The target is a protein tyrosine phosphatase, an enzyme that removes phosphate from tyrosine side chains. The site considered here combines an acidic, largely helical stretch with a neighbouring nonpolar helix end and loop.

Target sequence: MFEIMTVCTGNICRSPLAEVLLRARLADLDVRVHSAGTQGLDAAPMTSEAQRLAVEFGARVEDAGDHRSRFLTERDLVSPDLILALSREHRRRIIDMAPARMRRTFTAREFARLAVELSDAEIRDAATEGGDDQPARLRAAVAAVAGLRGMIPPPADAADDDVIDPYRRSWETYQLSASQLLPGVDQVVRVLGLAAAR

Starting minibinder, 90 residues: MSEEERRRLEPLLVELQRELFGEYGLDEDVDIEEFISFVKRVMGVTGELSRSQRRRVFVLIRLYQRMRRAGKAAESARQAARALIDFFSE

In silico complex, binder last:
Amino acid sequence: MFEIMTVCTGNICRSPLAEVLLRARLADLDVRVHSAGTQGLDAAPMTSEAQRLAVEFGARVEDAGDHRSRFLTERDLVSPDLILALSREHRRRIIDMAPARMRRTFTAREFARLAVELSDAEIRDAATEGGDDQPARLRAAVAAVAGLRGMIPPPADAADDDVIDPYRRSWETYQLSASQLLPGVDQVVRVLGLAAAR
Amino acid sequence: MSEEERRRLEPLLVELQRELFGEYGLDEDVDIEEFISFVKRVMGVTGELSRSQRRRVFVLIRLYQRMRRAGKAAESARQAARALIDFFSE
Repeated sequence: MFEIMTVCTGNICRSPLAEVLLRARLADLDVRVHSAGTQGLDAAPMTSEAQRLAVEFGARVEDAGDHRSRFLTERDLVSPDLILALSREHRRRIIDMAPARMRRTFTAREFARLAVELSDAEIRDAATEGGDDQPARLRAAVAAVAGLRGMIPPPADAADDDVIDPYRRSWETYQLSASQLLPGVDQVVRVLGLAAAR
Repeated sequence: MSEEERRRLEPLLVELQRELFGEYGLDEDVDIEEFISFVKRVMGVTGELSRSQRRRVFVLIRLYQRMRRAGKAAESARQAARALIDFFSE
């Protein structure tokens, strides 16, 4: 089983949107997706705006409606094979809580920025080096993305690695937030899909 | 780098270029002197690159070529050198 954790502040807008989109798009793979918040709310639903975006971008209605927020714990960070922070602040908090998880932790926009530099063939080659079983192949592909950190130029504006917080903001801000998040979701799906293919 | 050292390294660089670039498709417009400096630092003269190292070198060369085509040759050389230093610091 390959495990993905998405993390934002409240676990009601950004991280559950990423979670339900990844779950829907990776449904054919041996992948489990969870989410949590750094300043957690207990059992709060996704905002109605986030639920609307989730459905518009192909998540299952049940997943969007059934989501309940939870607080990120150190125990939650032990098992994930990939941790997607929605901002640099979230990434910093994850690393402070669990320094050993640094190589498995990316902001969503950082992941996209790194993953686009690998060709499809390079991703498949990396997966093959990981072995024959699907989780090992997926881990090797993510490790190939992680191996590009420090080699690929950072964005000119460091804030370009953040997904804007749409909470209590306009519908247009929710749409912007989703547009910033989706490239990361798309690249995770691409990388894992290529790695899973024999 | 002396011309004698460059002449000694060139056959190795041609072989490396064939091995690394044949599968991944690279721009023929590579600055040989800059590429020689890059590979010399990466390989350390005595070892073959692992598959992971070859993949990362290939990414670096593509980045270099892309920046060079955008008219940023001096910036691209500095970025390649920086990435290489960071690559070996892992």

Binder helix 3 presents arginines to the target's Glu117, Glu122 and Glu129, and nonpolar side chains to its Leu148, Met151 and Ile152. Helix 4 meets the target loop at Met151 and Pro153. Throughout, residues numbered above 100 are the target's, and all others are the binder's. The structures and binding effects described here are inferred by computation, not observed in experiments.

## Variant 1: positions 56 and 62

Two substitutions are made in helix 3: arginine 56 to methionine and arginine 62 to phenylalanine. Arg56 lies against target Gly147 and Met151, while Arg62 hydrogen-bonds to the Glu117 backbone and forms a salt bridge with Glu122. The pair is predicted to diminish binding greatly, and no reliable binding geometry emerges. Phenylalanine cannot replace the polar bonds of Arg62, a plausible cause, though neither change is tested alone.

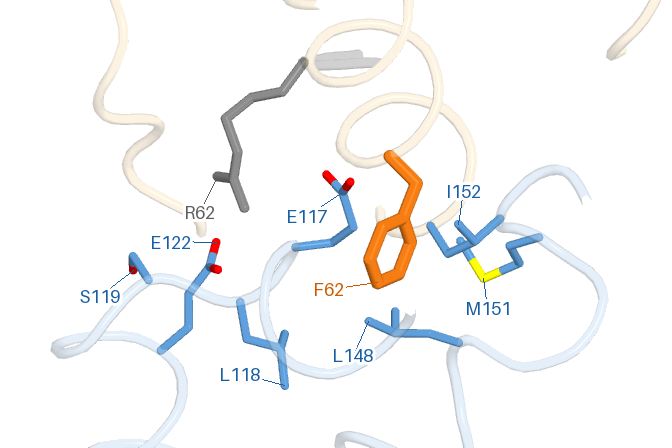
Arginine 62 to phenylalanine, overlaid on the earlier pose, with the old side chain gray, the new one orange and target residues, including Glu117 and Glu122, blue. The close-ups each come from a single predicted structure, whose polar contacts are dashed; the description keeps to bonds found in a majority of the models.

## Variant 2: position 42

Valine 42 to alanine shortens a helix 2 residue with no stable target contact. Predicted binding is essentially unchanged. Ala42 also stays clear of the target, and the loss of Ala83's contact with Met151 appears to cost little.

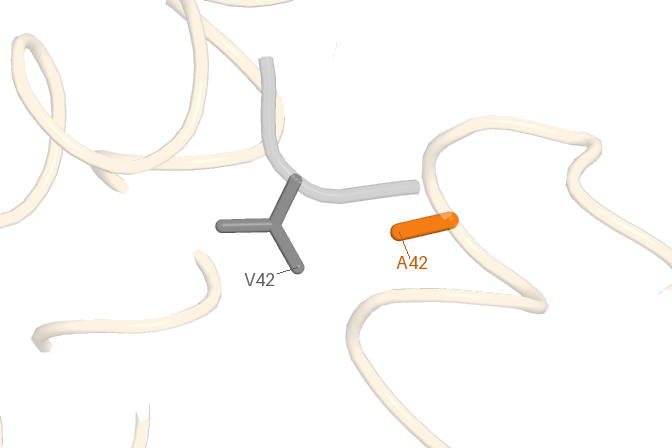
Valine 42 to alanine, with the old binder overlaid on the new pose and no target residue nearby.

## Variant 3: positions 55 and 59

This variant changes arginine 55 to leucine and valine 59 to alanine. Arg55 runs along target Leu118, Glu122 and Ala126 and pairs with Glu129; Val59 touches Glu117 and Leu148. Binding is predicted to diminish sharply, and the binder cannot be placed with confidence. Removing a charge and nonpolar bulk together probably undermines helix 3's hold.

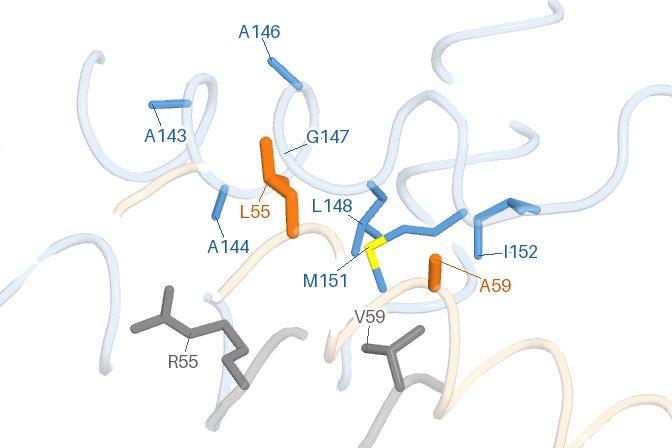
Arginine 55 to leucine and valine 59 to alanine, overlaid on the earlier pose near target Gly147, Leu148 and Met151.

## Variant 4: position 56

Arginine 56 to serine shortens the side chain resting on Gly147 and Met151. The prediction leaves binding about level. Ser56 keeps the Met151 contact, and binder Phe87 gains one, suggesting that positive charge is dispensable here.

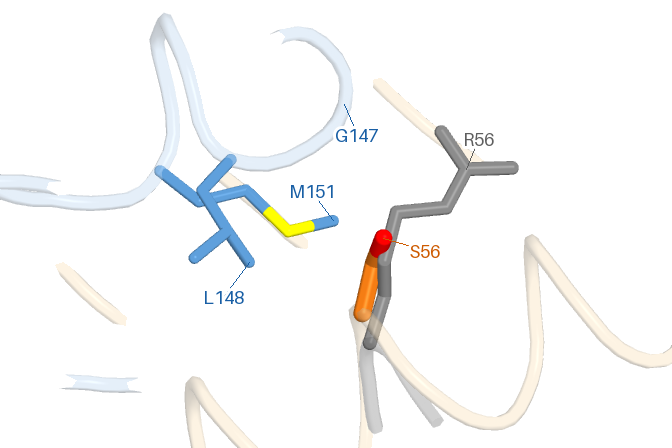
Arginine 56 to serine beside target Gly147, Leu148 and Met151.

## Variant 5: position 56

Arginine 56 to glutamate reverses the charge over Gly147 and Met151. This is predicted to diminish binding severely, leaving no dependable model of the complex. Since neutral serine is tolerated, the likely problem is the added negative charge near an already acidic surface.

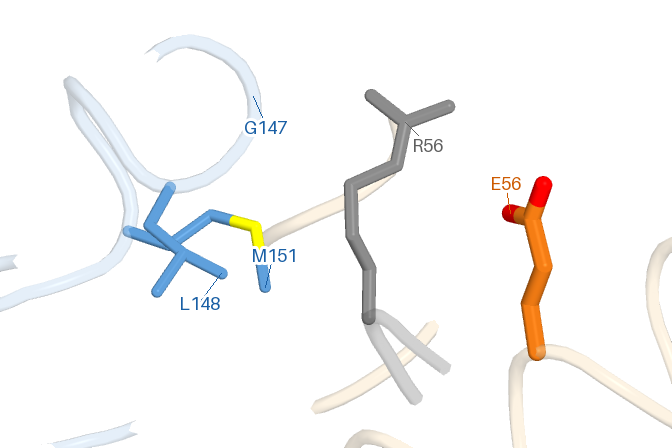
Arginine 56 to glutamate, overlaid on the earlier pose beside target Gly147 and Met151.

## Variant 6: positions 56 and 58

Arginine 56 to glutamate is now combined with phenylalanine 58 to leucine. Arg56 touches Gly147 and Met151, whereas Phe58 only grazes Glu122. Again, predicted binding is greatly diminished and the pose uncertain. Glu56 alone has that effect, so little can be concluded about Leu58.

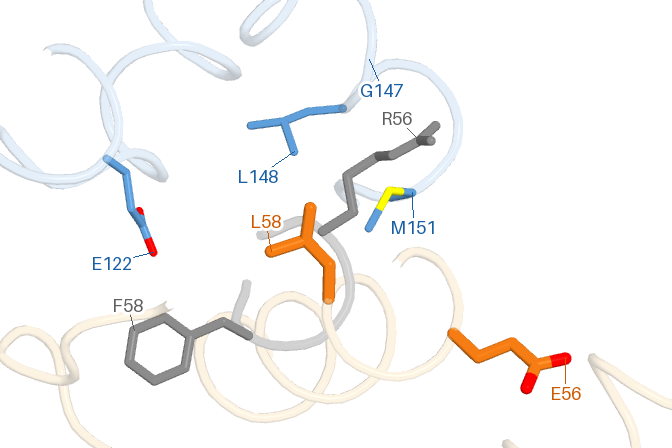
Arginine 56 to glutamate and phenylalanine 58 to leucine, overlaid on the earlier pose near target Glu122 and Met151.

## Variant 7: position 83

Alanine 83 to leucine enlarges a helix 4 residue that sits against Met151. No appreciable change in binding is predicted. Leu83 merely brushes the methionine, so its extra bulk apparently adds no useful packing. The starting sequence remains the best design so far.

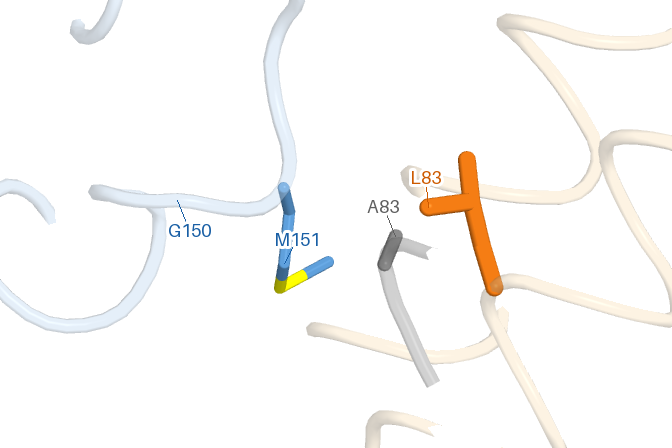
Alanine 83 to leucine beside target Gly150 and Met151.

## Variant 8: positions 58 and 76

The substitutions are phenylalanine 58 to arginine and serine 76 to tyrosine. Phe58 skims Glu122, and Ser76, in helix 4, has no lasting target contact. Together they are predicted to boost binding greatly, and both are carried forward.

Tyr76 hydrogen-bonds to the Met151 backbone and rests on Pro153, while Arg58 still scarcely reaches Glu122. Elsewhere, Arg51 gains a hydrogen bond to Thr128, Arg55 a salt bridge to Asp125, and Val59 a contact with Met151. Tyrosine suits this loop, offering a ring to proline and a hydroxyl to exposed backbone, and arginine complements the acidic stretch. Either or both may account for the gain.

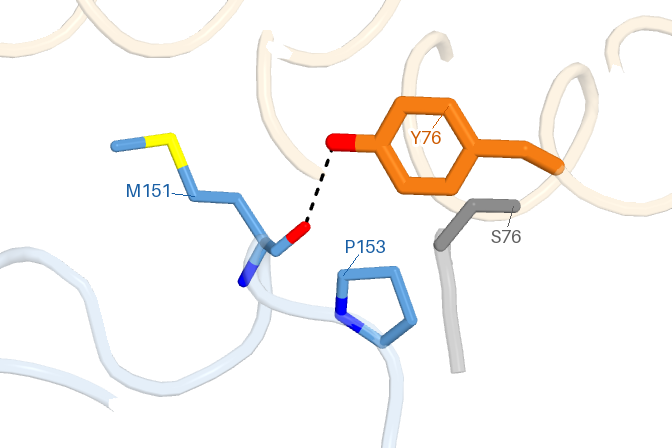
Serine 76 to tyrosine beside target Met151 and Pro153, with the old binder overlaid on the new pose.

## Variant 9: position 51

Arginine 51 to isoleucine replaces a residue that bonds to Thr128 and to both the backbone and carboxylate of Asp125. Binding is predicted to stay much the same, and Arg51 is retained. Ile51 leans on Glu129, while Arg55 loses its bridge to Asp125 and Met67 its contact with Pro153. These polar bonds may be worth little net energy, as is common where water competes for them.

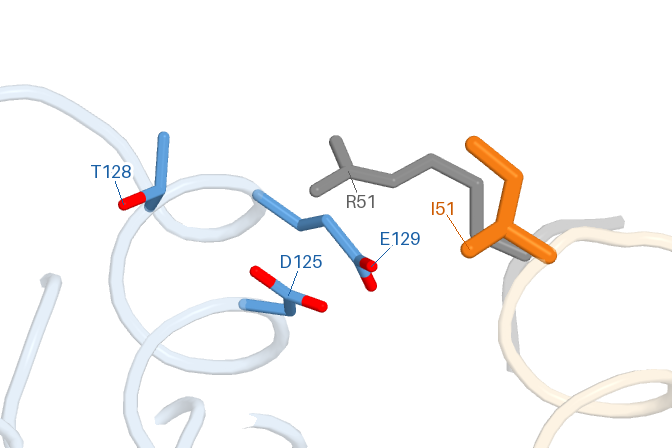
Arginine 51 to isoleucine near target Asp125, Thr128 and Glu129.

## Variant 10: position 63

Leucine 63 to valine trims a helix 3 side chain touching Met151 and Ile152. It is predicted to boost binding and joins the best design so far. Val63 contacts Pro153 instead, perhaps because a shorter side chain lets the loop settle more comfortably against the helix.

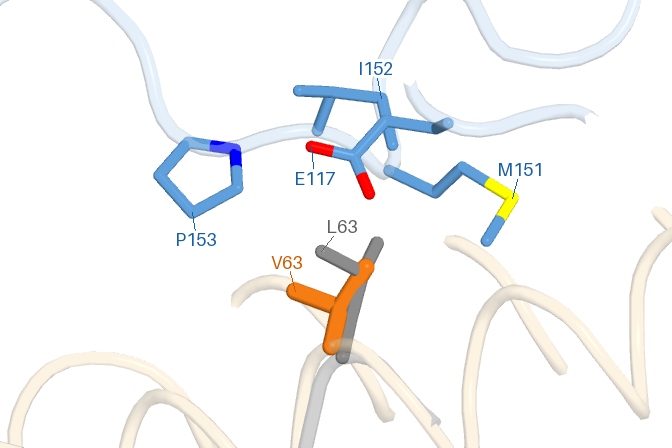
Leucine 63 to valine near target Met151, Ile152 and Pro153.

## Variant 11: position 32

Isoleucine 32 to alanine alters a helix 2 residue away from the interface. Predicted binding diminishes. Ala32 makes no stable target contact either, so the contacts offer no explanation; looser packing within the binder is one possibility.

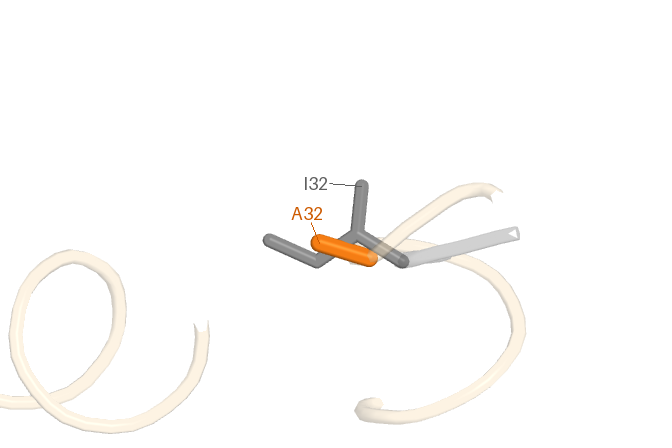
Isoleucine 32 to alanine, with no target residue close enough to draw.

## Variant 12: position 87

Phenylalanine 87 to isoleucine removes a helix 4 ring that lies on Met151. The substitution is predicted to boost binding and is kept. Ile87 has no persistent target contact, so the gain is not explained directly. The smaller residue may ease crowding around the methionine.

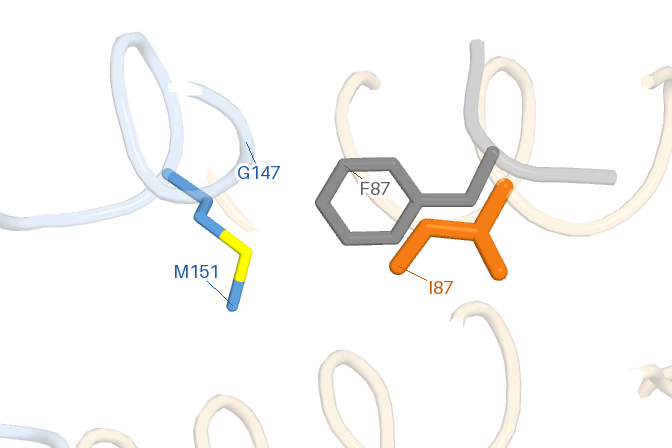
Phenylalanine 87 to isoleucine near target Gly147 and Met151.

## Variant 13: positions 37 and 79

Serine 37 to glutamate accompanies glutamine 79 to histidine. Ser37 is outside the interface, but Gln79 hydrogen-bonds to the Gly150 and Ile152 backbones and nestles against Gly150 and Met151. The combination is predicted to diminish binding. Glu37 finds no target partner, and His79 only brushes Gly150 and Pro154. The rigid ring probably cannot reproduce glutamine's backbone bonds, although the added negative charge may also contribute.

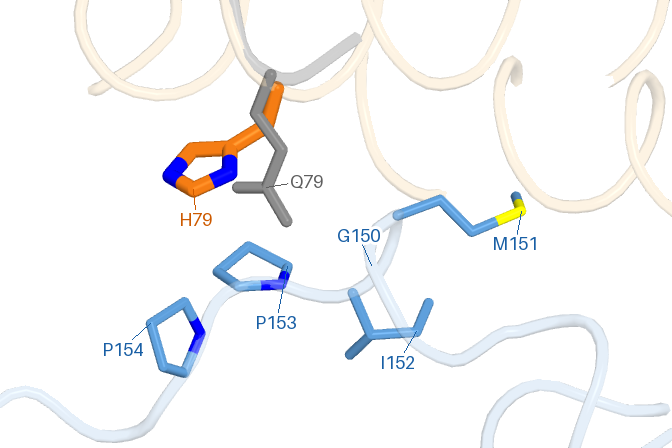
Glutamine 79 to histidine beside the target loop from Gly150 to Pro154.

## Variant 14: position 56

Arginine 56 to phenylalanine puts a ring where arginine meets Gly147 and Met151. The predicted result is diminished binding. Phe56 keeps those contacts and adds Ala144 and Leu148, but Arg55 leaves Leu118, and Arg58 loses the Glu122 salt bridge it has in the best design so far. The ring may shift helix 3, gaining local packing at its neighbours' expense.

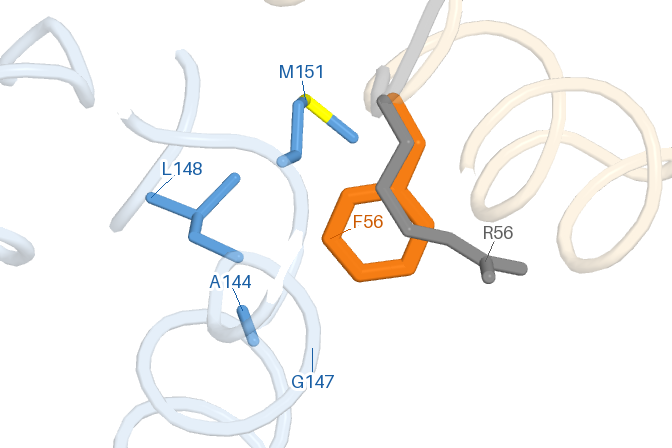
Arginine 56 to phenylalanine near target Ala144, Gly147, Leu148 and Met151.

## Variant 15: position 83

Alanine 83 to glutamate introduces a charge at a contact with Met151. Binding is predicted to diminish. Glu83 still touches the methionine, but binder Leu60 no longer does. Because leucine is tolerated here in the starting design, charge seems a likelier cause than size.

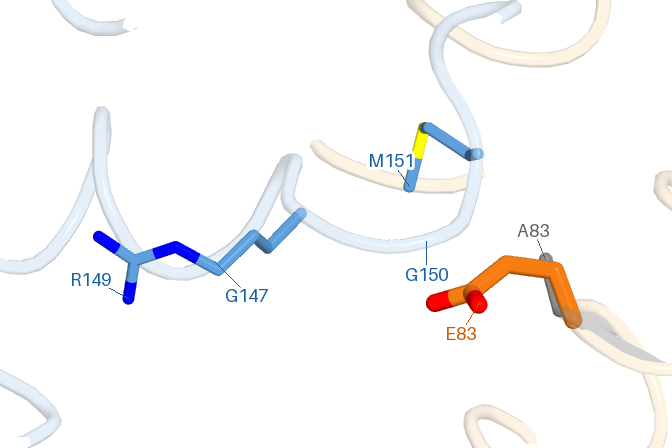
Alanine 83 to glutamate near target Gly150 and Met151.

## Variant 16: positions 8 and 67

Arginine 8 to glutamine is paired with methionine 67 to tyrosine. Arg8, in helix 1, has no regular target contact, and Met67 rests on Pro153. This variant is predicted to diminish binding. Gln8 remains apart from the target and Tyr67 still meets Pro153, so the contacts reveal neither the cause nor the substitution responsible.

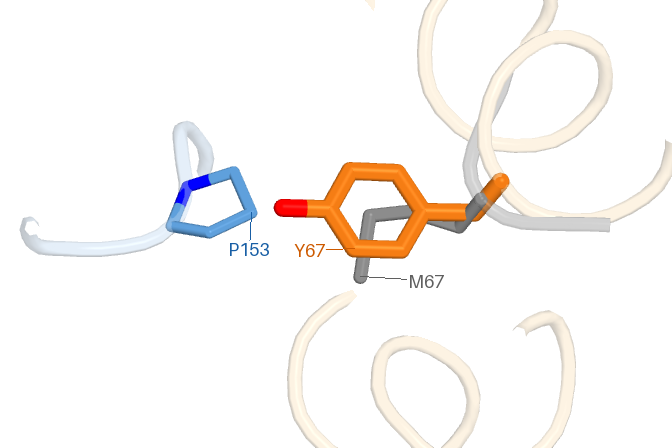
Methionine 67 to tyrosine beside target Pro153.

## Variant 17: position 56

Arginine 56 to glycine removes the side chain covering Gly147 and Met151. Doing so is predicted to diminish binding. Gly56 hardly reaches Met151, although Gln79 gains a hydrogen bond to that residue's backbone. Unlike serine, glycine offers almost no packing, and it may also loosen the helix.

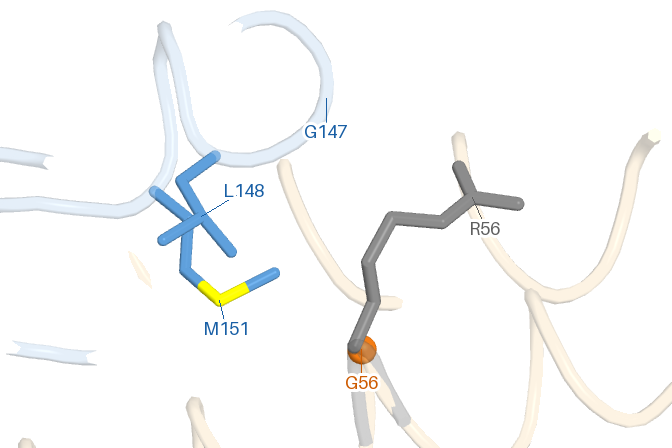
Arginine 56 to glycine near target Gly147, Leu148 and Met151.

## Variant 18: position 58

Arginine 58 to lysine exchanges one positive residue for another at a salt bridge with Glu122. The exchange is predicted to diminish binding. Lys58 makes only glancing contact with the glutamate, suggesting that arginine's reach and forked hydrogen-bonding group matter beyond its charge.

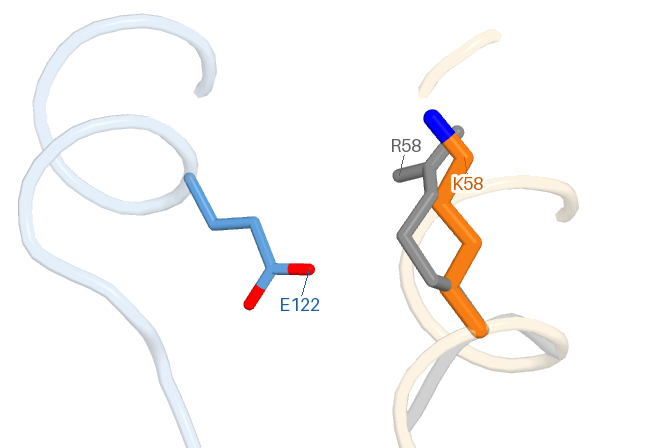
Arginine 58 to lysine beside target Glu122.

## The resulting design

The best design overall is variant 12, which carries phenylalanine 58 to arginine, leucine 63 to valine, serine 76 to tyrosine and phenylalanine 87 to isoleucine. Together these are predicted to boost binding greatly over the start, with a confidently modelled interface.

Final sequence: MSEEERRRLEPLLVELQRELFGEYGLDEDVDIEEFISFVKRVMGVTGELSRSQRRRVRVLIRVYQRMRRAGKAAEYARQAARALIDIFSE

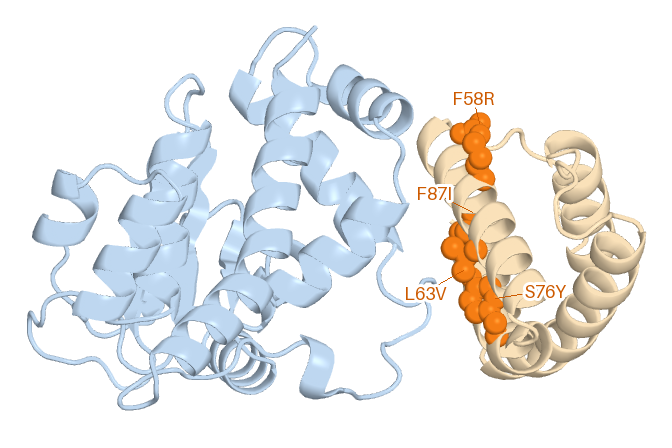
The final complex, with the target pale blue, the binder pale orange and the substituted side chains as orange spheres.

Along the target's acidic stretch, the predictions favor arginines on binder helix 3: Arg55 facing Asp125, Arg58 and Arg62 facing Glu122, and Arg66 facing Glu117. The evidence is most direct at position 58, where lysine falls short, whereas Arg51 appears replaceable.

Around target Leu148, Met151 and Pro153, they favor modest nonpolar side chains, namely Val59, Leu60, Val63, Met67 and Ala83, with isoleucine preferred to phenylalanine at nearby position 87. Tyr76 and Gln79 complete this surface by combining packing with hydrogen bonds to the loop's backbone.

The predictions argue against glutamate at positions 56 and 83, phenylalanine or glycine at 56, and shrinking Ile32 to alanine, even though it lies outside the interface. Overall, they favor positive charge toward the acidic stretch and a close, uncrowded fit around Met151.